# Side-chain changes in a nanobody against the toxin RelE

The target was the addiction module toxin RelE from Alphaproteobacteria.

Target sequence: MDKAPVHTVVATLAFQKRAKALGVSEAELNAIYDLYQSNPGFGKVEPRTGGLRKGRVAKAATGKSGGYRVFSFFADAANPVFLLWMIDKTDDDSLTGEQKNAFKAALAKLKKELRK

Starting nanobody (both chains numbered sequentially): QVQLVESGGGSVQAGGSLRLSCAASGSDFSPYGMGWFRQAPGKEREGVAALRIIRGSAYYANSVKGRFTVSLDNAKNTVYLQMNSLKPEDTALYYCAALFVSKNKDDNDVAIIYWGQGTQVTVSA

The two are predicted to dock like this:
């Protein structure tokens, strides 16, 4: 068995509060954390956000559709993956332009801190 | 489509052992991980043990460390939960879950969590 690195996942307070507001169960959250520990680059970069990734998580419950979008930042393998925000697919398809601008500014600050 | 079927539940006296099985069926089965969760009446579902198949590691809740062991039989697409030194507080409906990543019709990766229907474990004093 190859020595499997456990990648560090940092769930921000905003992410945790958002997940609680959406009613995401502890079981679902643990599964999401395991996903990013195993695949820190999960998702595609959203345009005009400075590197924010959108990850798609589906609810596979019988007779249900829907899911979540997890917004993360992963600079490189030497750094944690940051879980920054979450939306319920049924409420929104993507971030607003205002939200994208806010994340671009926040990521610019985070990138400066990671360079130090 | 993946289907998960739990088995091996039942009644046992405190100190006893049970082995739960979670068999996966459907198309080619290559999960990122599989895990066991439990729910006692009136309580929220909690994680018990998980096997990170791609990473090759296991996780255990503190309440079951040293007593429970999760394992995988790849040939049978089956995950096991060996439960030893059972306590009445282990009484719950036990669920298997599996995490996959696949592509949707737009070629975007989607993480999917499948759940089984559960198997009852009852531990009497």
């Amino acid at each position: 068995m190859d020595k499997a690195p456990v990648h560090t996942v940092v769930a921000t307070l905003a992410f945790q509060k958002r997940a609680k507001a959406l009613g995401v169960s502890e079981a679902e959250l643990n599964a999401i954390y395991d996903l990013y520990q195993s695949n820190p680059g999960f998702g595609k970069v959203e345009p005009r956000t400075g590197g924010l990734r959108k990850g798609r998580v589906a609810k596979a419950a019988t007779g249900k559709s829907g899911g979540y979008r997890v917004f993360s930042f992963f600079a490189d393998a030497a750094n944690p993956v940051f879980l920054l925000w979450m939306i319920d697919k049924t409420d929104d398809d993507s971030l607003t332009g205002e939200q994208k601008n806010a994340f671009k500014a926040a990521l610019a600050k985070l990138k400066k801190e990671l360079r130090k | 489509q993946v289907q998960l079927v739990e088995s091996g539940g039942g009644s046992v006296q405190a100190g006893g052992s049970l082995r739960l099985s979670c068999a996966a069926s459907g198309s080619d089965f290559s999960p990122y991980g599989m895990g066991w969760f439990r729910q006692a009446p009136g309580k929220e579902r909690e994680g018990v043990a998980a096997l990170r198949i791609i990473r090759g590691s296991a996780y255990y809740a503190n309440s079951v460390k040293g007593r429970f062991t999760v394992s995988l039989d790849n040939a049978k697409n089956t995950v096991y939960l060996q439960m030893n030194s059972l306590k009445p507080e282990d009484t719950a409906l036990y669920y298997c879950a599996a995490l996959f990543v696949s592509k949707n019709k737009d070629d975007n990766d989607v993480a999917i969590i499948y759940w089984g229907q559960g198997t009852q474990v009852t531990v009497s004093a």

All structures and outcomes below were computed with a structural model and have not been verified by measurement.

## Arg55Leu, Ala111Val and Ile112Leu

After Arg55Leu, Ala111Val and Ile112Leu, the binder was predicted to bind more loosely, and the starting design remained the parent. Binder Arg55 had hydrogen-bonded to the backbone of target Pro5 and Gln37, which leucine's side chain cannot do. In CDR3, Ala111 had rested against target Phe42 and Val57 while forming backbone hydrogen bonds with Arg56 and Ala58; Ile112 had only grazed the target. The variant could not be placed reliably, leaving the cause uncertain.

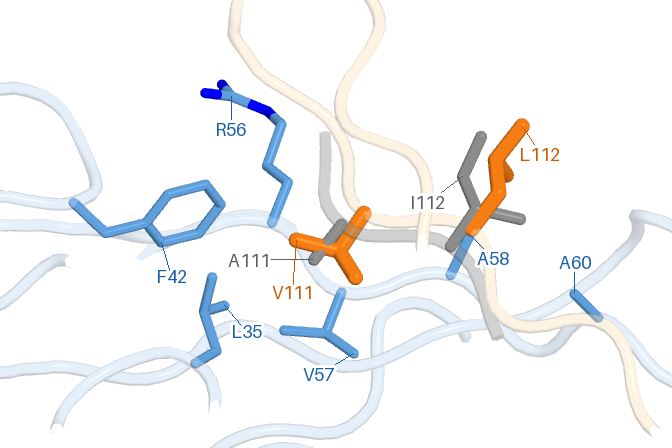
Ala111Val and Ile112Leu near target Phe42, Arg56, Val57 and Ala58, with old side chains gray, new ones orange and target residues blue. The close-ups each come from a single predicted structure, whose polar contacts are dashed; the description keeps to bonds found in a majority of the models.

## Gly56Val and Ala111Thr

The Gly56Val, Ala111Thr variant was predicted to perform worse than the parent, which was kept. It too lacked a dependable binding mode. Binder Gly56 had only brushed target Met1 and Ala4. Threonine, like valine, branches close to the backbone, so at position 111 it may have crowded the pairing with the target strand.

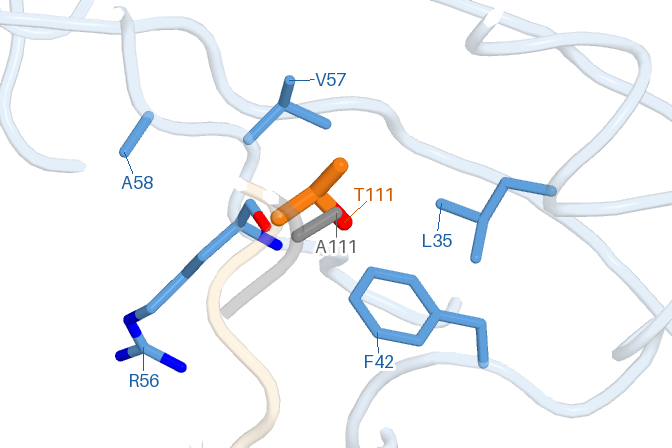
Ala111Thr, laid onto the parent's pose, near target Phe42, Arg56, Val57 and Ala58.

## Leu99Phe, Asn108Asp and Ile113Trp

Introducing Leu99Phe, Asn108Asp and Ile113Trp greatly improved predicted binding, and this variant became the parent. The binder shifted on the target. Where Leu99 had met only target Leu35, phenylalanine also reached Ala31 and Val57. Asp108 turned a hydrogen bond with target Lys44 into a salt bridge. Trp113 kept isoleucine's contact with target Ala31, added Ala60 and hydrogen-bonded to the Ala58 backbone. Fuller coverage of this nonpolar surface and the charge pairing may both have helped, although their shares could not be separated.

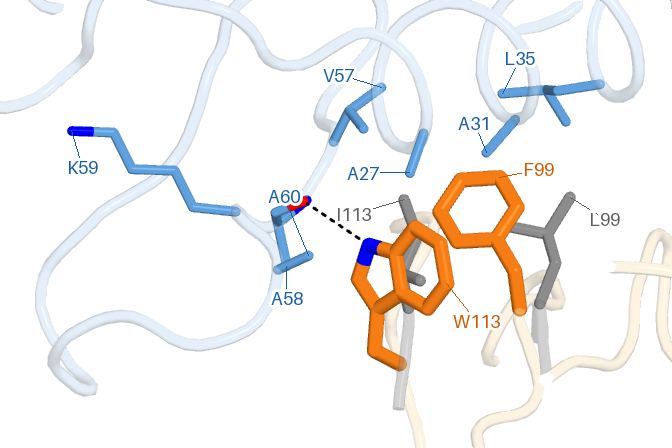
Ile113Trp and Leu99Phe near target Ala31, Leu35, Val57, Ala58 and Ala60.

## Arg52Gly

For the Arg52Gly variant, the modelled interface bound better, and the change was carried forward. This CDR2 arginine had formed a salt bridge with target Asp34, which glycine scarcely reached. Binder Arg55 took over the bridge and hydrogen-bonded to target Gln37, while binder Tyr59 gained contact with target Asn30. Removing a long side chain apparently let its neighbors settle against the helix.

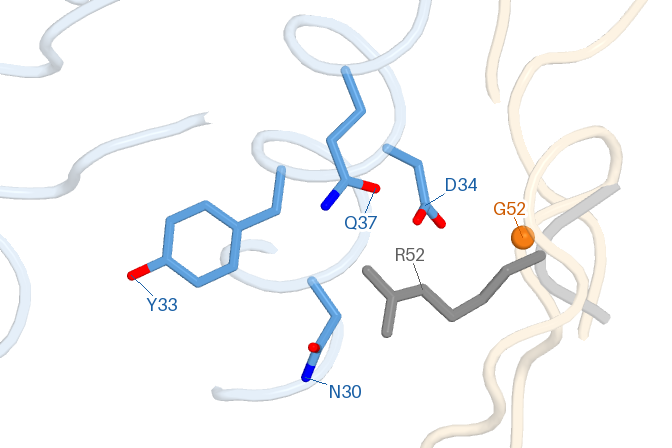
Arg52Gly near target Asn30, Asp34 and Gln37.

## Ile54Arg and Ile112Glu

After Ile54Arg and Ile112Glu, the binder was predicted to bind tighter, making this the new parent. Arg54 retained isoleucine's contact with target Ala4 and extended to Ser38, whereas Glu112 largely gave up packing against target Ala58. Binder Trp113 now covered that alanine, and framework Arg45 hydrogen-bonded to target Thr62. Binder Arg55 lost its bonds to target Asp34 and Gln37, so the contacts gave no simple explanation for the gain.

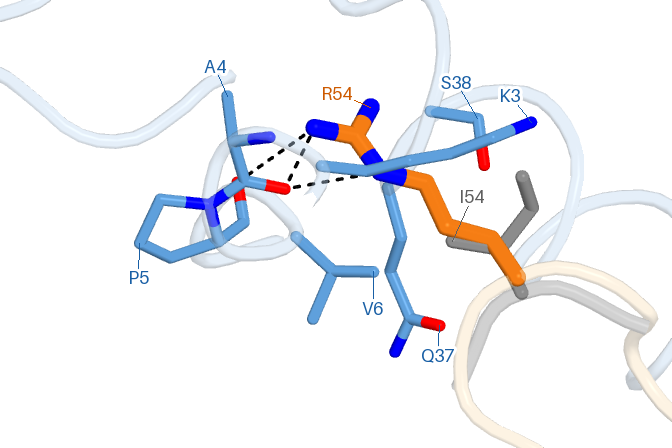
Ile54Arg near target Ala4, Val6, Gln37 and Ser38.

## Tyr32Lys, Gly52Ile and Tyr59Asp

The Tyr32Lys, Gly52Ile, Tyr59Asp variant was predicted to perform far worse than the parent and was discarded. In CDR1, Tyr32 had lain against target Leu35, Ser38 and Asn39, hydrogen-bonding to the last; lysine kept only faint contact. Asp59 lost the tyrosine's packing on target Glu26, Ala27 and Asn30, and its charge may have been unwelcome near Glu26. Ile52 added no real contact. Losing both aromatic surfaces probably outweighed new CDR3 hydrogen bonds to target Gly43 and Lys44.

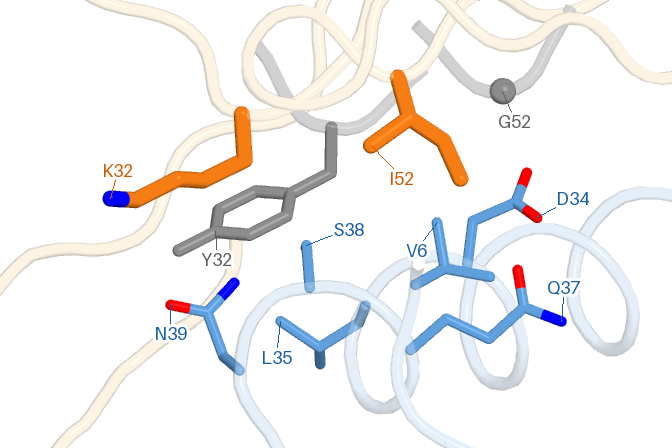
Tyr32Lys and Gly52Ile near target Asp34, Leu35, Ser38 and Asn39.

## Tyr32Val, Gly33Ser, Ile53Trp and Arg55Ser

With Tyr32Val, Gly33Ser, Ile53Trp and Arg55Ser introduced, predicted binding improved, and the variant replaced the parent. Val32 gave up target Ser38 and Asn39 but packed against Asp34 and Leu35, and Ser33 added contact with Asp34. Ser55 still touched target Val6, while position 53 stayed off the interface. Binder Arg54 gained a backbone hydrogen bond with target Ala4, and binder Asp106 and Asp109 bonded to target Lys44 and Gly43, respectively. Compact side chains may have allowed a closer fit, but no change was tested alone.

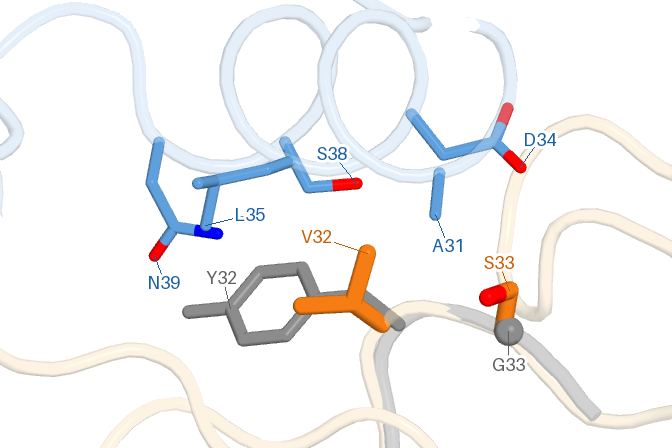
Tyr32Val and Gly33Ser near target Asp34, Leu35, Ser38 and Asn39.

## Val32Ile, Arg54Ser, Tyr59Trp and Phe99Glu

For the Val32Ile, Arg54Ser, Tyr59Trp, Phe99Glu variant, the modelled interface bound worse, so the parent stood. Ile32 and Trp59 preserved their predecessors' contacts, and Ser54 kept the backbone bond while adding a hydrogen bond to target Ser38. Glu99, however, lost target Leu35 and Val57 and only skimmed Ala31. Placing a charge at this nonpolar patch was the most plausible cost.

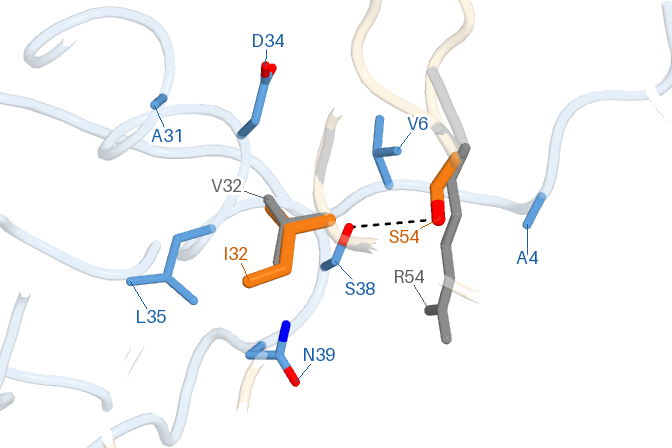
Arg54Ser and Val32Ile near target Ala4, Asp34, Leu35 and Ser38.

## Leu51Phe, Gly52Leu, Ser55Val and Asn104Leu

After Leu51Phe, Gly52Leu, Ser55Val and Asn104Leu, the binder was expected to bind more loosely, and the changes were dropped. Leu52 pressed against target Asp34, which binder Ser33 and position 51 no longer touched, and binder Tyr59 lost target Glu26. Contacts at positions 55 and 104 were unchanged. Nonpolar bulk beside the aspartate may have displaced better-suited neighbors.

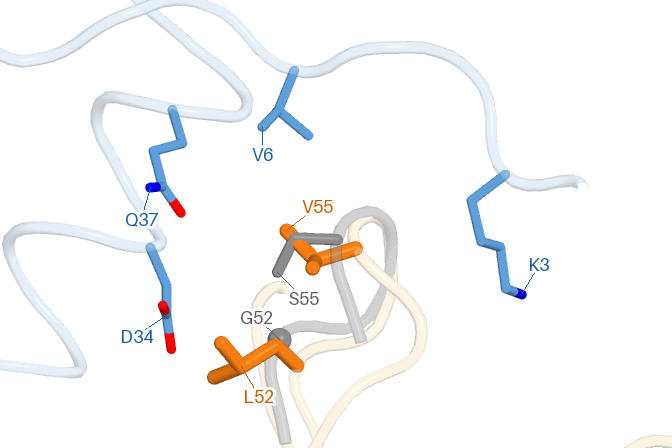
Ser55Val and Gly52Leu near target Val6, Asp34 and Gln37.

## Trp53Asp, Arg54Ala, Ala111Ile and Trp113Leu

The Trp53Asp, Arg54Ala, Ala111Ile, Trp113Leu variant was predicted to perform far worse than the parent, which was retained. No trustworthy complex emerged. Binder Trp53 had made no steady contact, and Arg54 had bonded through its backbone, so suspicion fell on CDR3. Isoleucine may have crowded position 111, and leucine could not reproduce Trp113's broad face or side-chain hydrogen bonding.

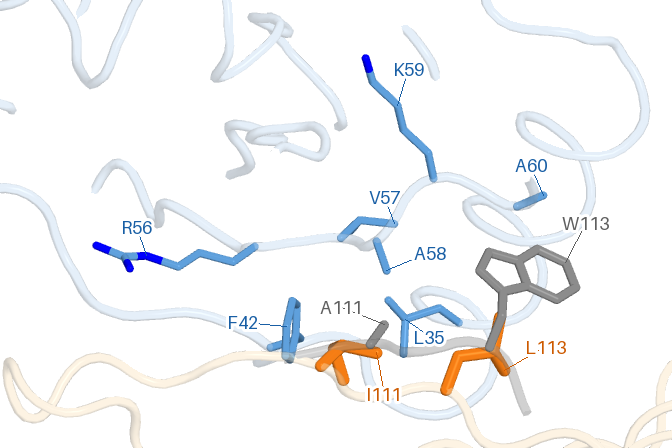
Ala111Ile and Trp113Leu near target Leu35, Phe42, Val57, Ala58 and Ala60.

## Ser55Gly, Asp107Tyr, Asp109Val and Trp113Asp

Introducing Ser55Gly, Asp107Tyr, Asp109Val and Trp113Asp sharply weakened predicted binding, and the parent was kept. The variant's position on the target was unresolved. In the parent, Ser55 had touched target Val6, Asp107 had grazed Lys44, and Asp109 had engaged Phe42 and the Gly43 backbone. Replacing Trp113 with a small, charged side chain facing the target's alanines was a probable, though unisolated, cause.

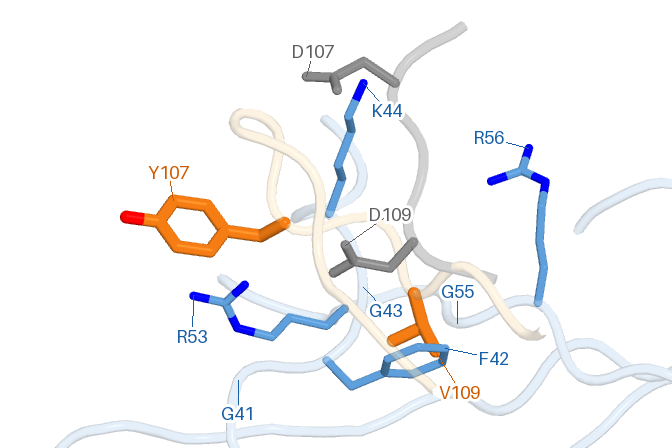
Asp109Val and Asp107Tyr, laid onto the parent's pose, near target Phe42, Gly43, Lys44 and Arg56.

## Gly56Leu, Asp106Ser and Asp108Ser

For the Gly56Leu, Asp106Ser, Asp108Ser variant, the modelled interface bound about as well, and the parent stayed. Ser108 lost the salt bridges to target Lys44 and Arg56, and Ser106 lost the backbone bond to Lys44. Binder Asp109 instead formed a salt bridge with target Arg56, and Leu56 packed against target Asp2 and Lys3. These gains may have offset the losses.

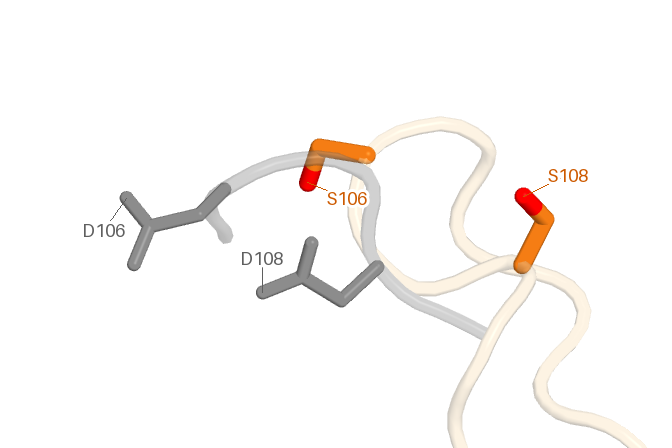
Asp108Ser and Asp106Ser, with the parent laid onto the new pose and no target residue close enough to be drawn.

## Val32Ile, Asp107Gly, Asp109Pro and Trp113Tyr

After Val32Ile, Asp107Gly, Asp109Pro and Trp113Tyr, the binder was predicted to bind much as before, and the parent was unchanged. Ile32 matched valine's contacts, and Gly107 shed only a marginal one. Pro109 kept target Phe42 but lost Gly43. Tyr113 packed against target Lys59 and Ala60 without the hydrogen bond to Ala58, suggesting that another aromatic ring could serve here.

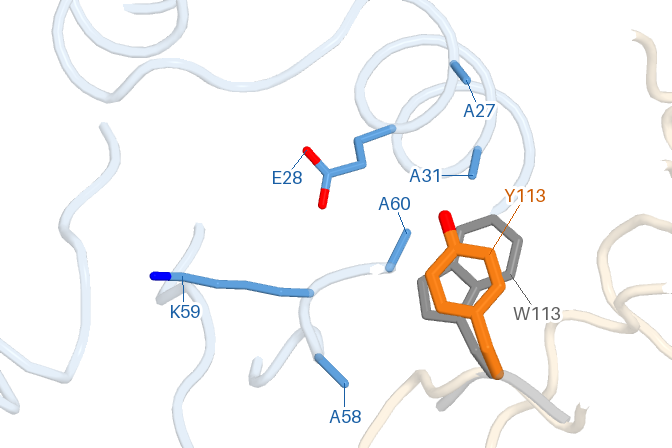
Trp113Tyr near target Ala31, Ala58, Lys59 and Ala60.

## Arg54Asn, Asp106Gln and Ala111Trp

The Arg54Asn, Asp106Gln, Ala111Trp variant was predicted to perform far worse than the parent and was set aside. It yielded no credible placement. Binder positions 54 and 106 had bonded through their backbones, which the replacements could in principle preserve. Tryptophan was probably too large for the space Ala111 had occupied among target Leu35, Phe42 and Val57.

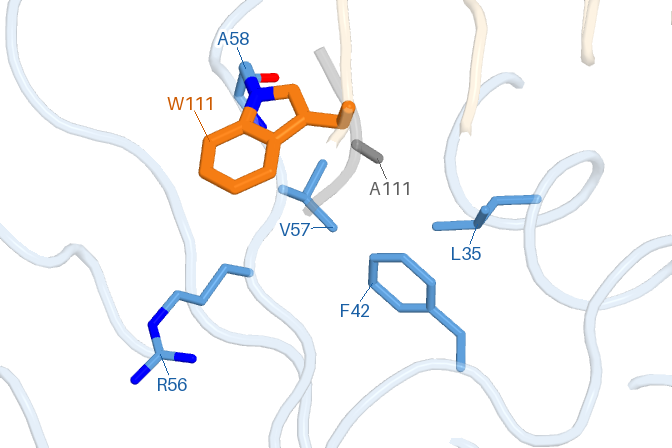
Ala111Trp near target Leu35, Phe42 and Val57.

## Phe99Leu and Ala111Pro

With Phe99Leu and Ala111Pro introduced, predicted binding weakened greatly, and neither change was kept. Leu99 held target Ala31 but fell short of Leu35 and Val57. Pro111 also lost target Val57 and, consistent with proline's missing amide hydrogen, the backbone bond to Arg56. Both changes appeared to erode the same central patch.

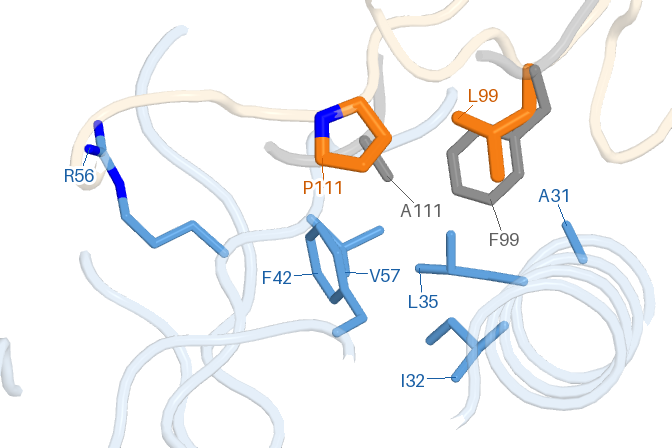
Ala111Pro and Phe99Leu near target Ala31, Leu35, Phe42, Arg56 and Val57.

## Final design and interface preferences

The best design was the Tyr32Val, Gly33Ser, Ile53Trp, Arg55Ser variant, which also carried Arg52Gly, Ile54Arg, Leu99Phe, Asn108Asp, Ile112Glu and Ile113Trp. It was predicted to bind far better than the starting nanobody, with a confidently modelled interface.

Final sequence: QVQLVESGGGSVQAGGSLRLSCAASGSDFSPVSMGWFRQAPGKEREGVAALGWRSGSAYYANSVKGRFTVSLDNAKNTVYLQMNSLKPEDTALYYCAAFFVSKNKDDDDVAEWYWGQGTQVTVSA

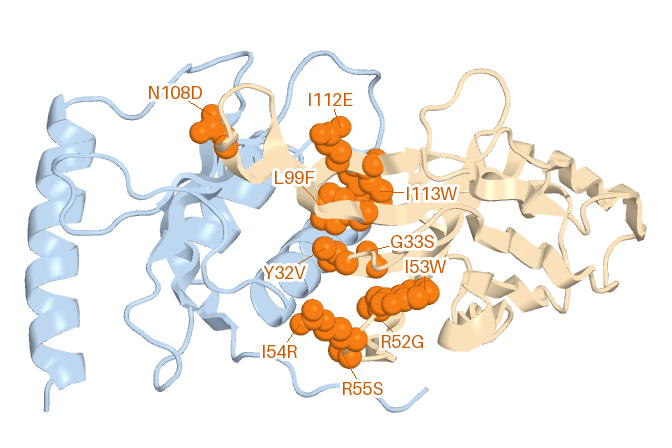
The final complex, with the target pale blue, the binder pale orange and side chains that differ from the start as orange spheres.

The predictions favored a CDR3 that paired with the backbone of target Arg56 and Ala58 through a small residue, Ala111. Aromatic side chains covered the adjoining nonpolar surface: binder Phe99 against target Ala31, Leu35 and Val57, and tryptophan or tyrosine at 113 against Ala60. An aspartate at 108 or 109 complemented the target's basic Lys44 and Arg56 region. Along the target helix, the favored arrangement had compact binder residues at 32 and 33, glycine at 52 near Asp34, and an aromatic ring at 59 over Glu26, Ala27 and Asn30.

The predictions disfavored variants with anything larger than alanine at 111, smaller nonaromatic or acidic residues at 99 or 113, renewed bulk at 52, or charges at 32 and 59. Because only Arg52Gly was tested alone, the other preferences remained inferences from combined changes.